The target was a CdiI immunity protein domain-containing protein from Pseudomonas.

Target sequence: MNQDYPELQQFLAGYFNQDWVDDHKSADGVINYFISDSSEETKTIVQRELDRLISTEKTEKELEDFLFSEMGCYYYYLNEWNDGRTWLKHVASALSNGNPKK

Starting minibinder sequence: SKKEIEERIETLKFLIRDNMKTLAQLRFMSKEDPGNEDIKRAIKETKEIGRALRAELAQAQAELAAVEAQ

This is the structural model for those sequences.
């Protein structure tokens, strides 16, 4: 369990698990499923942790290592995105748009 | 030694990233050739290797944490 990003880790490792392509047609499909499947509290925490990760000074190499090796993310985003920070900003945007008002 | 554990961790991280790229490439190839049993077998083997690499990484990280706590 990652101490600095525990809910983000649960999202990335759980939803982007090794076999995610068997259950979802696209990475955006995974993100949308997480949004529909999760409480508002969970989505808020994940978004906060995601924003914090985006704001770090990690290089792209450090970010790849972090996402693939520490967070357990099995989405090889470099096939669709120029770098990890750009993909993570996309995820953050999706979480903001997917949160219902309370 | 701590240095040897750290070098093993970096090697494992490289291998995991390479494994991820390979798995993605194989899945693209399988989508393009869905009846190809050689590609399906390669996918299975690549997934098994990935799980083993992550288990080794978790072990190496635990060893490093134990050394650093001393």
């Amino acid at each position: 369990m990652n101490q600095d990003y525990p809910e983000l880790q649960q999202f990335l490792a759980g939803y982007f698990n090794q076999d995610w392509v068997d259950d979802h047609k696209s990475a955006d499909g995974v993100i949308n499923y997480f949004i529909s499947d999760s409480s508002e509290e969970t989505k808020t925490i994940v978004q906060r942790e995601l924003d914090r990760l985006i704001s770090t000074e990690k290089t792209e190499k450090e970010l790849e290592d972090f996402l693939f090796s520490e967070m357990g993310c099995y989405y090889y985003y470099l096939n669709e995105w120029n770098d990890g920070r750009t993909w993570l900003k996309h995820v953050a945007s999706a979480l903001s748009n997917g949160n219902p008002k309370k | 030694s701590k240095k040897e554990i750290e070098e093993r961790i970096e090697t494992l991280k490289f291998l995991i990233r390479d494994n991820m790229k390979t798995l993605a490439q194989l899945r693209f190839m399988s989508k393009e050739d869905p009846g190809n049993e050689d590609i399906k077998r390669a996918i299975k083997e690549t997934k098994e290797i990935g799980r083993a690499l992550r288990a080794e990484l978790a072990q190496a990280q635990a060893e490093l944490a134990a050394v650093e706590a001393q």

Nothing here rests on measurement: every structure and every outcome is a computed prediction.

## Trial 1: A24Q and Q25D

In the binder's first helix, A24 rested against target Y76, while Q25 had no lasting partner. With the swaps A24Q and Q25D, predicted affinity rose, and both were carried forward. Q24 lay against target W20, Y75 and Y76 and hydrogen-bonded to the Y76 backbone, while binder D25 and K21 bonded to target N79. The added polar contacts probably helped, though neither swap could be credited alone.

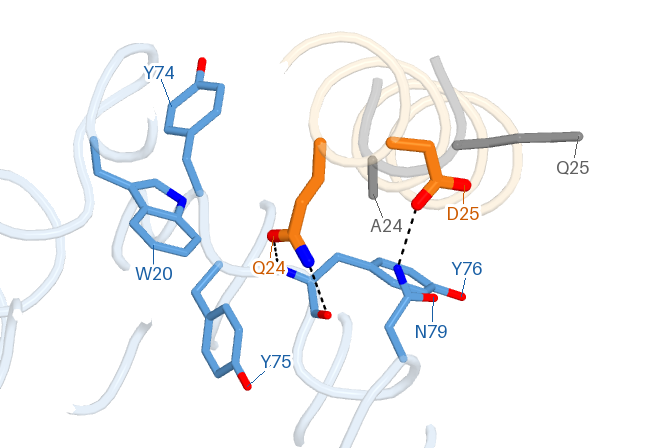
A24Q and Q25D near target W20, Y76 and N79, with old side chains gray, new ones orange and target residues blue. The close-ups each come from a single predicted structure, whose polar contacts are dashed; only those that persist from model to model count as bonds in the text.

## Trial 2: R17D and Q24N

R17D replaced an arginine that touched target F68 and formed a salt bridge with E64, and Q24N shortened the glutamine beside target W20 and Y76. The pair was predicted to destabilize the complex severely. D17 paired with target K61 but sat near the acidic E64 and D65, and N24 lost W20 and the backbone bond. Both repulsion and shorter reach may have contributed.

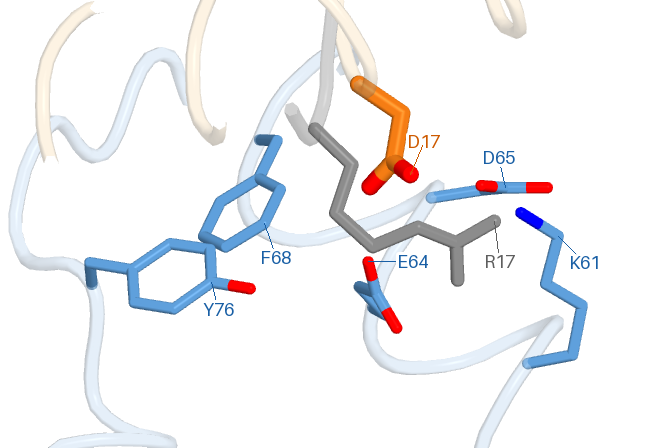
R17D beside target K61, E64, D65 and F68.

## Trial 3: R17M and L57K

R17M removed the charge facing target E64, while L57K replaced a second-helix leucine that grazed target S69. Predicted affinity fell. M17 kept its packing without the salt bridge, and K57 paired with target D65 and bonded to S69. These gains may not have offset the lost bridges, including one from binder E10 to target K61.

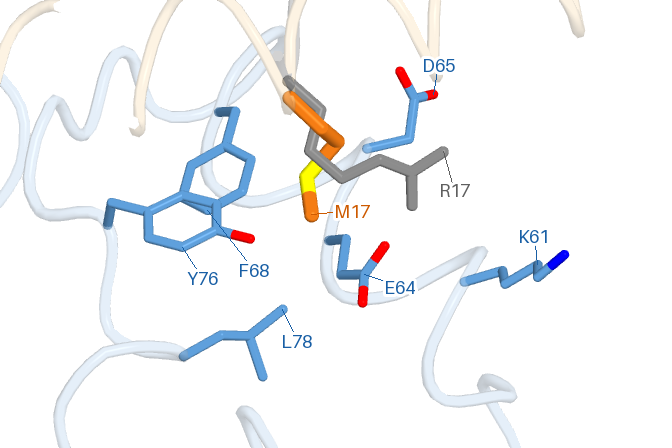
R17M beside target E64, F68 and Y76.

## Trial 4: M20Y

Binder M20 nestled against target F68 and Y74. The swap M20Y was predicted to be very harmful. No reliable bound arrangement emerged, so new contacts could not be read, but a rigid ring may have been too bulky for the space.

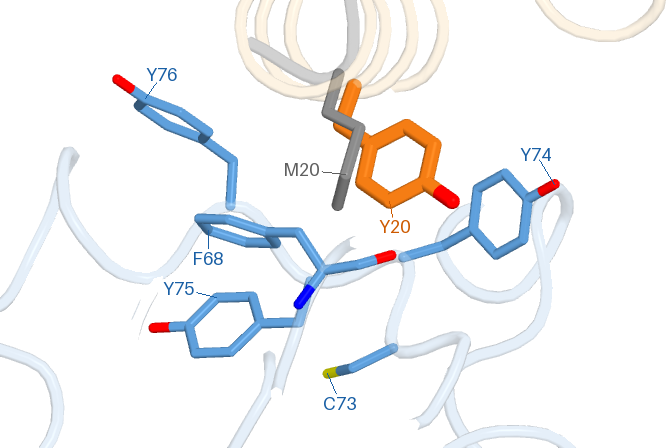
M20Y with target F68, Y74 and Y76.

## Trial 5: Q24W

Binder Q24 touched target W20, Y75 and Y76 and bonded to the Y76 backbone. Q24W was predicted to destabilize the complex. The tryptophan spread over target Y75, Y76, N79 and E80, but W20 and the backbone bond were lost, as were the bonds from binder K21 and D25 to N79. A broad surface apparently could not replace well-placed polar groups.

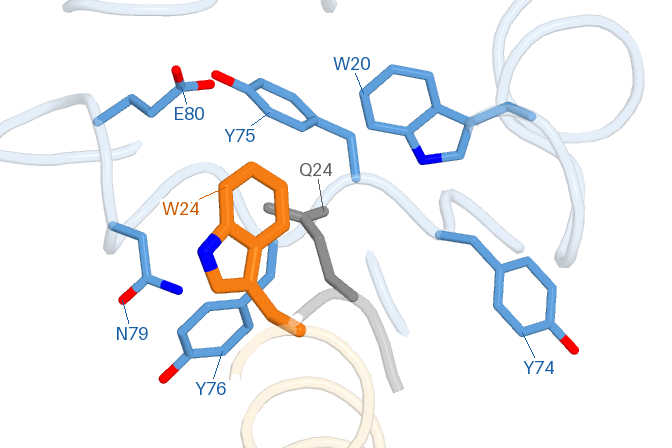
Q24W among target W20, Y75, Y76, N79 and E80.

## Trial 6: K21W

Binder K21 lay along target Y76 and hydrogen-bonded to N79. With K21W, predicted affinity fell steeply. The ring still touched Y76, but neither it nor binder D25 bonded to N79, suggesting that this small polar network mattered.

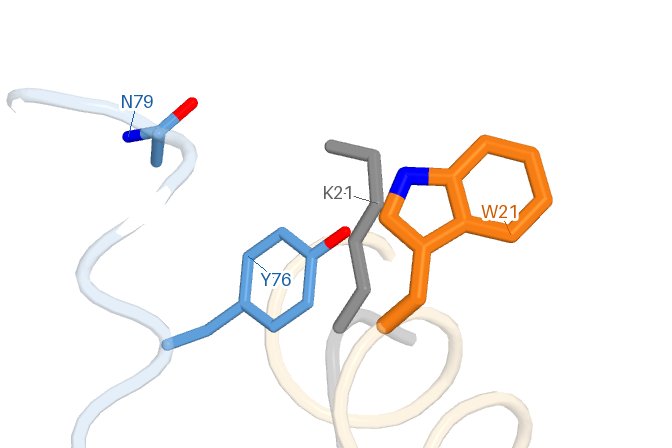
K21W next to target Y76 and N79.

## Trial 7: R27Q

Binder R27 formed salt bridges with target D19 and D22, touched V21 and bonded to the Q18 backbone. R27Q was predicted to stabilize the complex greatly and joined the best design so far. Glutamine kept the backbone bond and V21 contact and hydrogen-bonded to D19. The contacts did not readily explain so large a gain, although a neutral amide may cost less to remove from water.

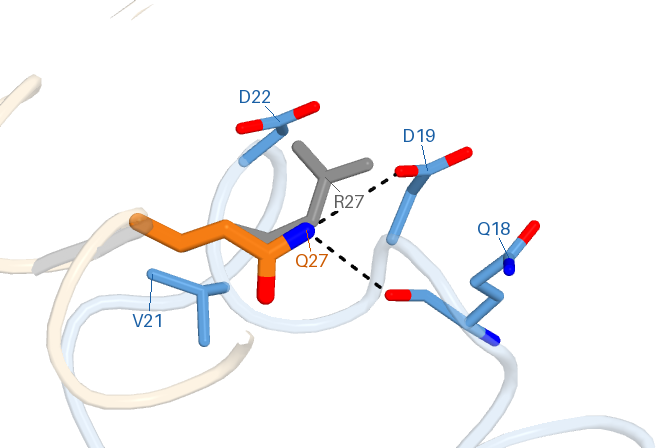
R27Q with target Q18, D19, V21 and D22.

## Trial 8: K13Y and K31Q

In the updated design, binder K13 leaned on target D65, and binder K31 touched target V21 and bonded to the backbones of V21 and H24. Together, K13Y and K31Q were predicted to be highly harmful. Y13 met target F68 and S69, Q31 moved to target K25, and binder Q27 lost its hydrogen bonds. The binder seemed to have shifted, and either swap could have been responsible.

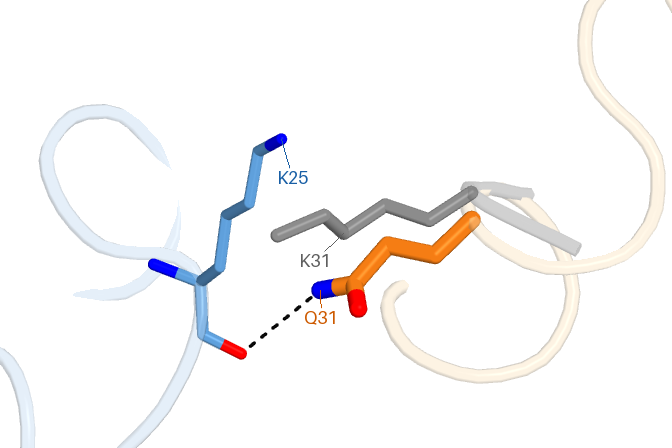
K31Q near target K25, with the old binder laid onto the new pose.

## Trial 9: K31E

K31E reversed the charge of the lysine that held the backbone at target V21 and H24. Predicted affinity fell sharply. E31 merely touched target K25, and binder Q27 lost its bond to target Q18. Glutamate cannot donate hydrogen bonds to backbone carbonyls as lysine does, which probably cost the binder an anchor.

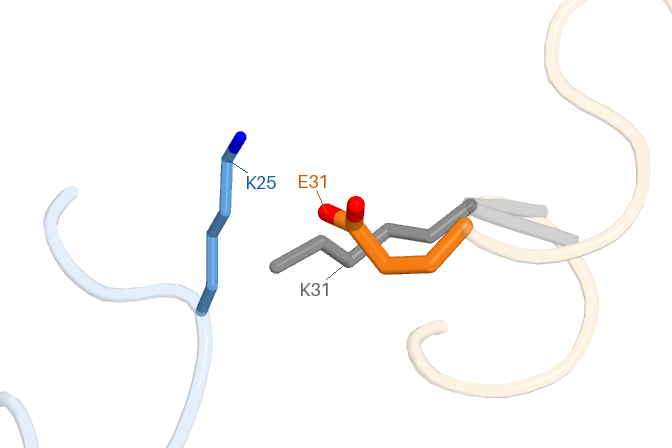
K31E near target K25, with the old binder superimposed on the new pose.

## Trial 10: E10H and L57Q

Binder E10 paired with target K61 but lay near the like-charged D65, while binder L57 brushed target S69. E10H with L57Q was predicted to be harmless, though without benefit, and was not kept. H10 made no lasting contact, Q57 bonded to S69, and binder K13 gained a bridge to D65. Either these positions mattered little or the changes cancelled.

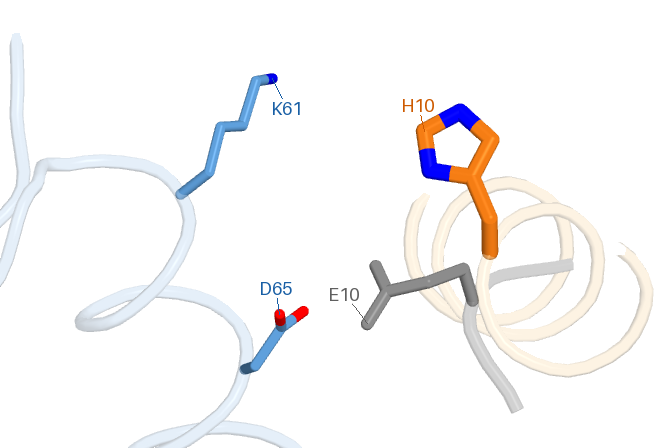
E10H beside target K61 and D65.

## Trial 11: E10M and K31N

E10M replaced the glutamate paired with target K61, and K31N the lysine bonded to target V21 and H24. The swaps were predicted to destabilize the complex strongly. M10 found no steady partner, N31 turned to target K25, and binder R17 lost its bridge to target E64. Earlier trials made the missing lysine the likelier cause, but this pair did not isolate it.

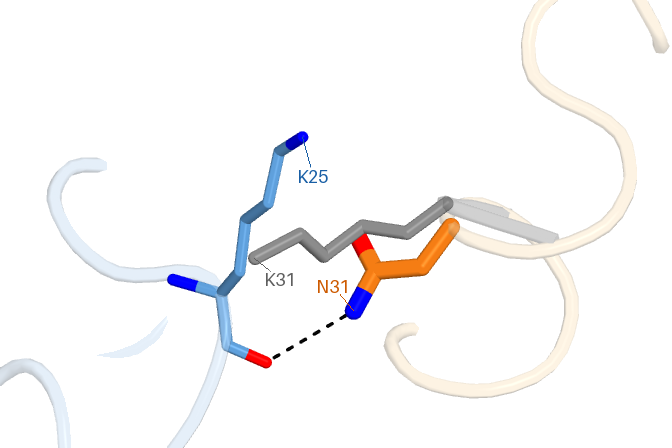
K31N near target K25, with the old binder overlaid on the new pose.

## Trial 12: R54D

From the binder's second helix, R54 lay against target Y74 and hydrogen-bonded to it and to the F68 backbone. R54D was predicted to be very harmful. Aspartate retained the Y74 contacts but lost the backbone bond, probably because it is short and lacks a donor.

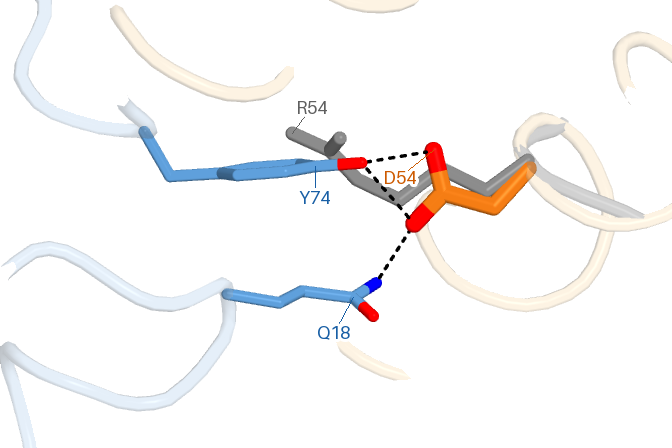
R54D near target Q18 and Y74, with the old binder laid onto the new pose.

## Trial 13: F28A

Binder F28 covered target W20 and V21. After F28A, predicted affinity fell a long way. Alanine reached neither, and binder Q27 and K31 lost hydrogen bonds to the target. The ring probably supplied hydrophobic contact and also steadied its neighbors.

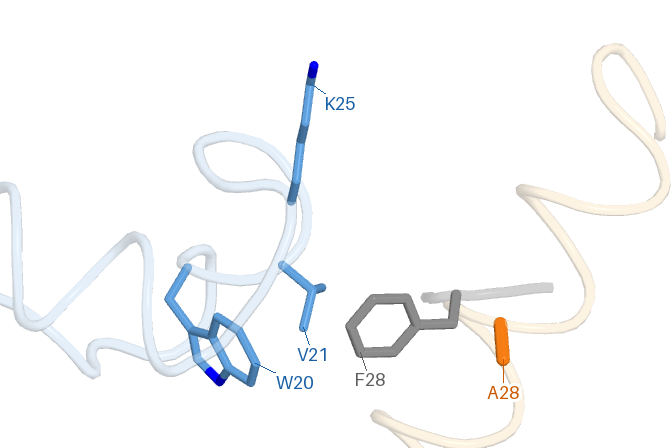
F28A with target W20, V21 and K25.

## Trial 14: R54I

R54I put a branched hydrocarbon in place of the arginine bonded to target Y74 and the F68 backbone. It was predicted to destabilize the complex greatly. I54 touched target Q18 and Y74 but made neither bond, so packing alone appeared insufficient here.

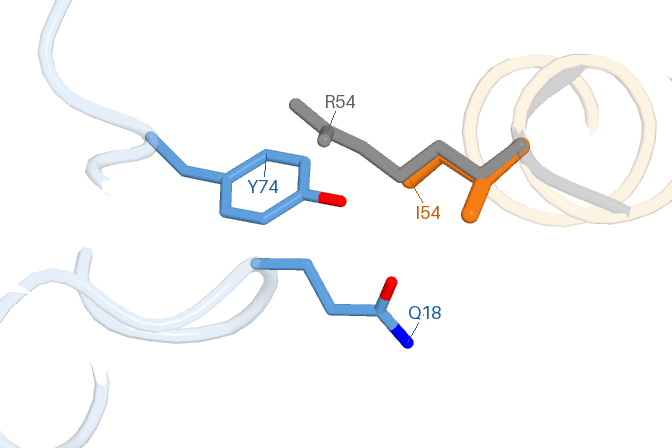
R54I near target Q18 and Y74, with the old binder superimposed on the new pose.

## Trial 15: R54Y

R54Y exchanged the same arginine, the partner of target F68 and Y74, for an aromatic residue. Predicted affinity held about level, and arginine stayed. Y54 gave up the Y74 contacts yet kept the F68 backbone bond. Since aspartate and isoleucine had both lost that bond, it seemed to be this position's main job.

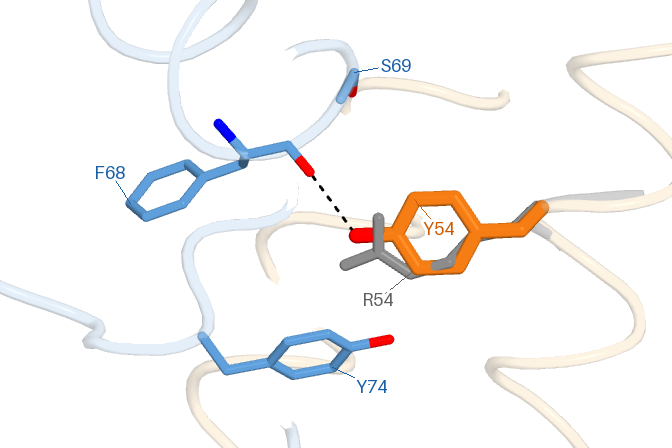
R54Y beside target F68, S69 and Y74.

## Trial 16: L23V and Q24Y

Binder L23 only skimmed target Q18 and Y74, while binder Q24 engaged target W20 and Y76. Combining L23V with Q24Y was predicted to be severely harmful. V23 had no lasting contact, and Y24 rested on target Y76 and N79 without the backbone bond. Binder K21 and D25 also lost their bonds to N79. The resemblance to Q24W suggested a poorly accommodated ring, though L23V may have contributed.

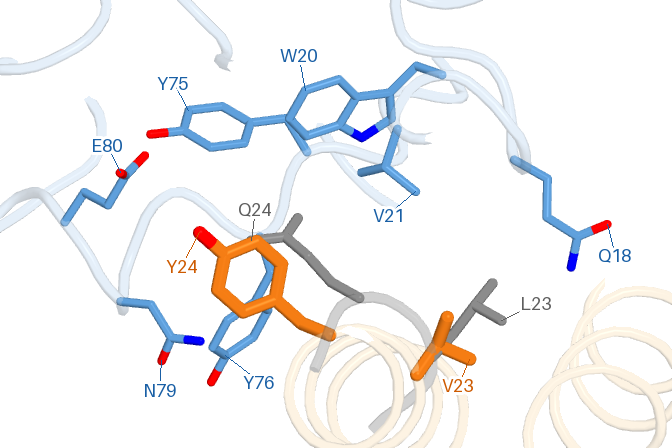
Q24Y and L23V among target Q18, W20, Y76 and N79.

## Trial 17: M20I

Binder M20 sat against target F68 and Y74. M20I was predicted to be helpful and entered the best design so far. Isoleucine kept both contacts and added target Y76, while binder R17 gained a bond to Y76 and binder L23 settled against Y74. A compact, branched side chain probably suited this aromatic cluster better than flexible methionine or bulky tyrosine.

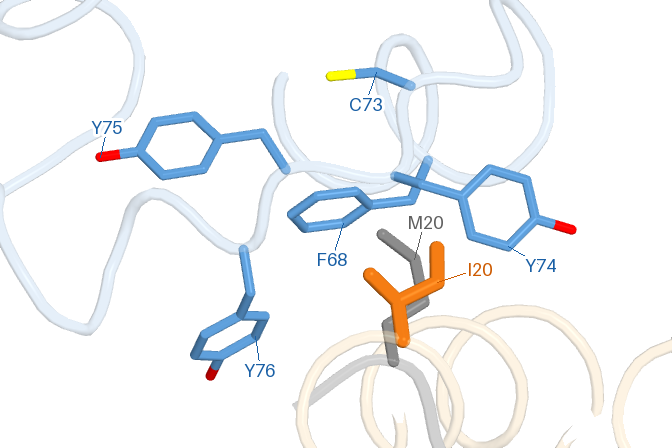
M20I with target F68, Y74 and Y76.

## Trial 18: L57I

Binder L57 made only glancing contact with target S69. L57I left predicted affinity essentially unchanged and was not kept. I57 had no steady partner, although binder R54 gained a bond to the S69 backbone. Position 57 appeared to be peripheral.

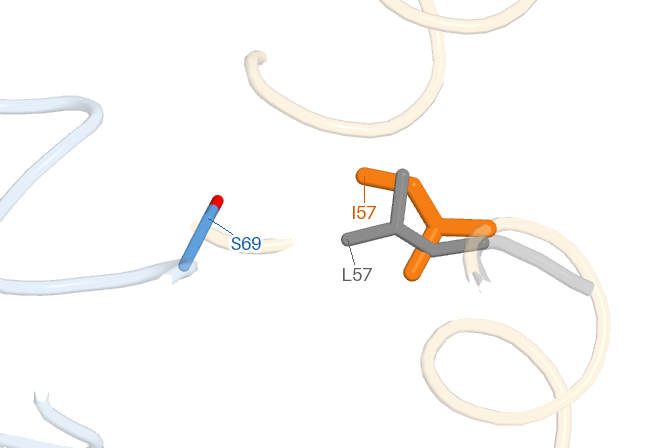
L57I next to target S69.

## What the predictions favor

The best design overall carried A24Q, Q25D, R27Q and M20I, and its predicted affinity was far above that of the start.

Final sequence: SKKEIEERIETLKFLIRDNIKTLQDLQFMSKEDPGNEDIKRAIKETKEIGRALRAELAQAQAELAAVEAQ

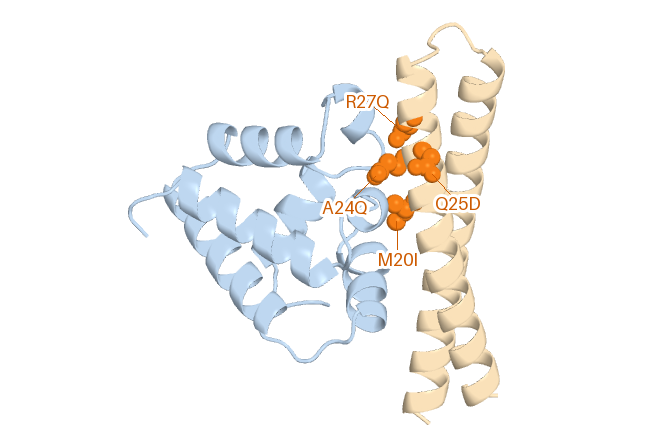
The whole final complex, with the target pale blue, the binder pale orange and side chains that differ from the start as orange spheres.

The predictions favored a binder whose first helix carried most of the interface. Its hydrophobic contacts came from a compact aliphatic residue at position 20, against target F68, Y74 and Y76, and from phenylalanine at 28, over target W20 and V21.

Around these, the models preferred hydrogen-bond donors long enough to reach the target's backbone: glutamine at 24 for Y76, glutamine at 27 for Q18, lysine at 31 for V21 and H24, and arginine or tyrosine at 54 for F68. The best design also kept binder R17 paired with target E64, and binder K21 and D25 bonded to target N79. Binder positions 10 and 57 appeared more tolerant.

In the binder, the predictions argued against large rings at 20, 21 and 24, against trimming F28, and against acidic residues at 31, 54 and probably 17. Extra packing was generally a poor trade for a hydrogen bond to the target's backbone.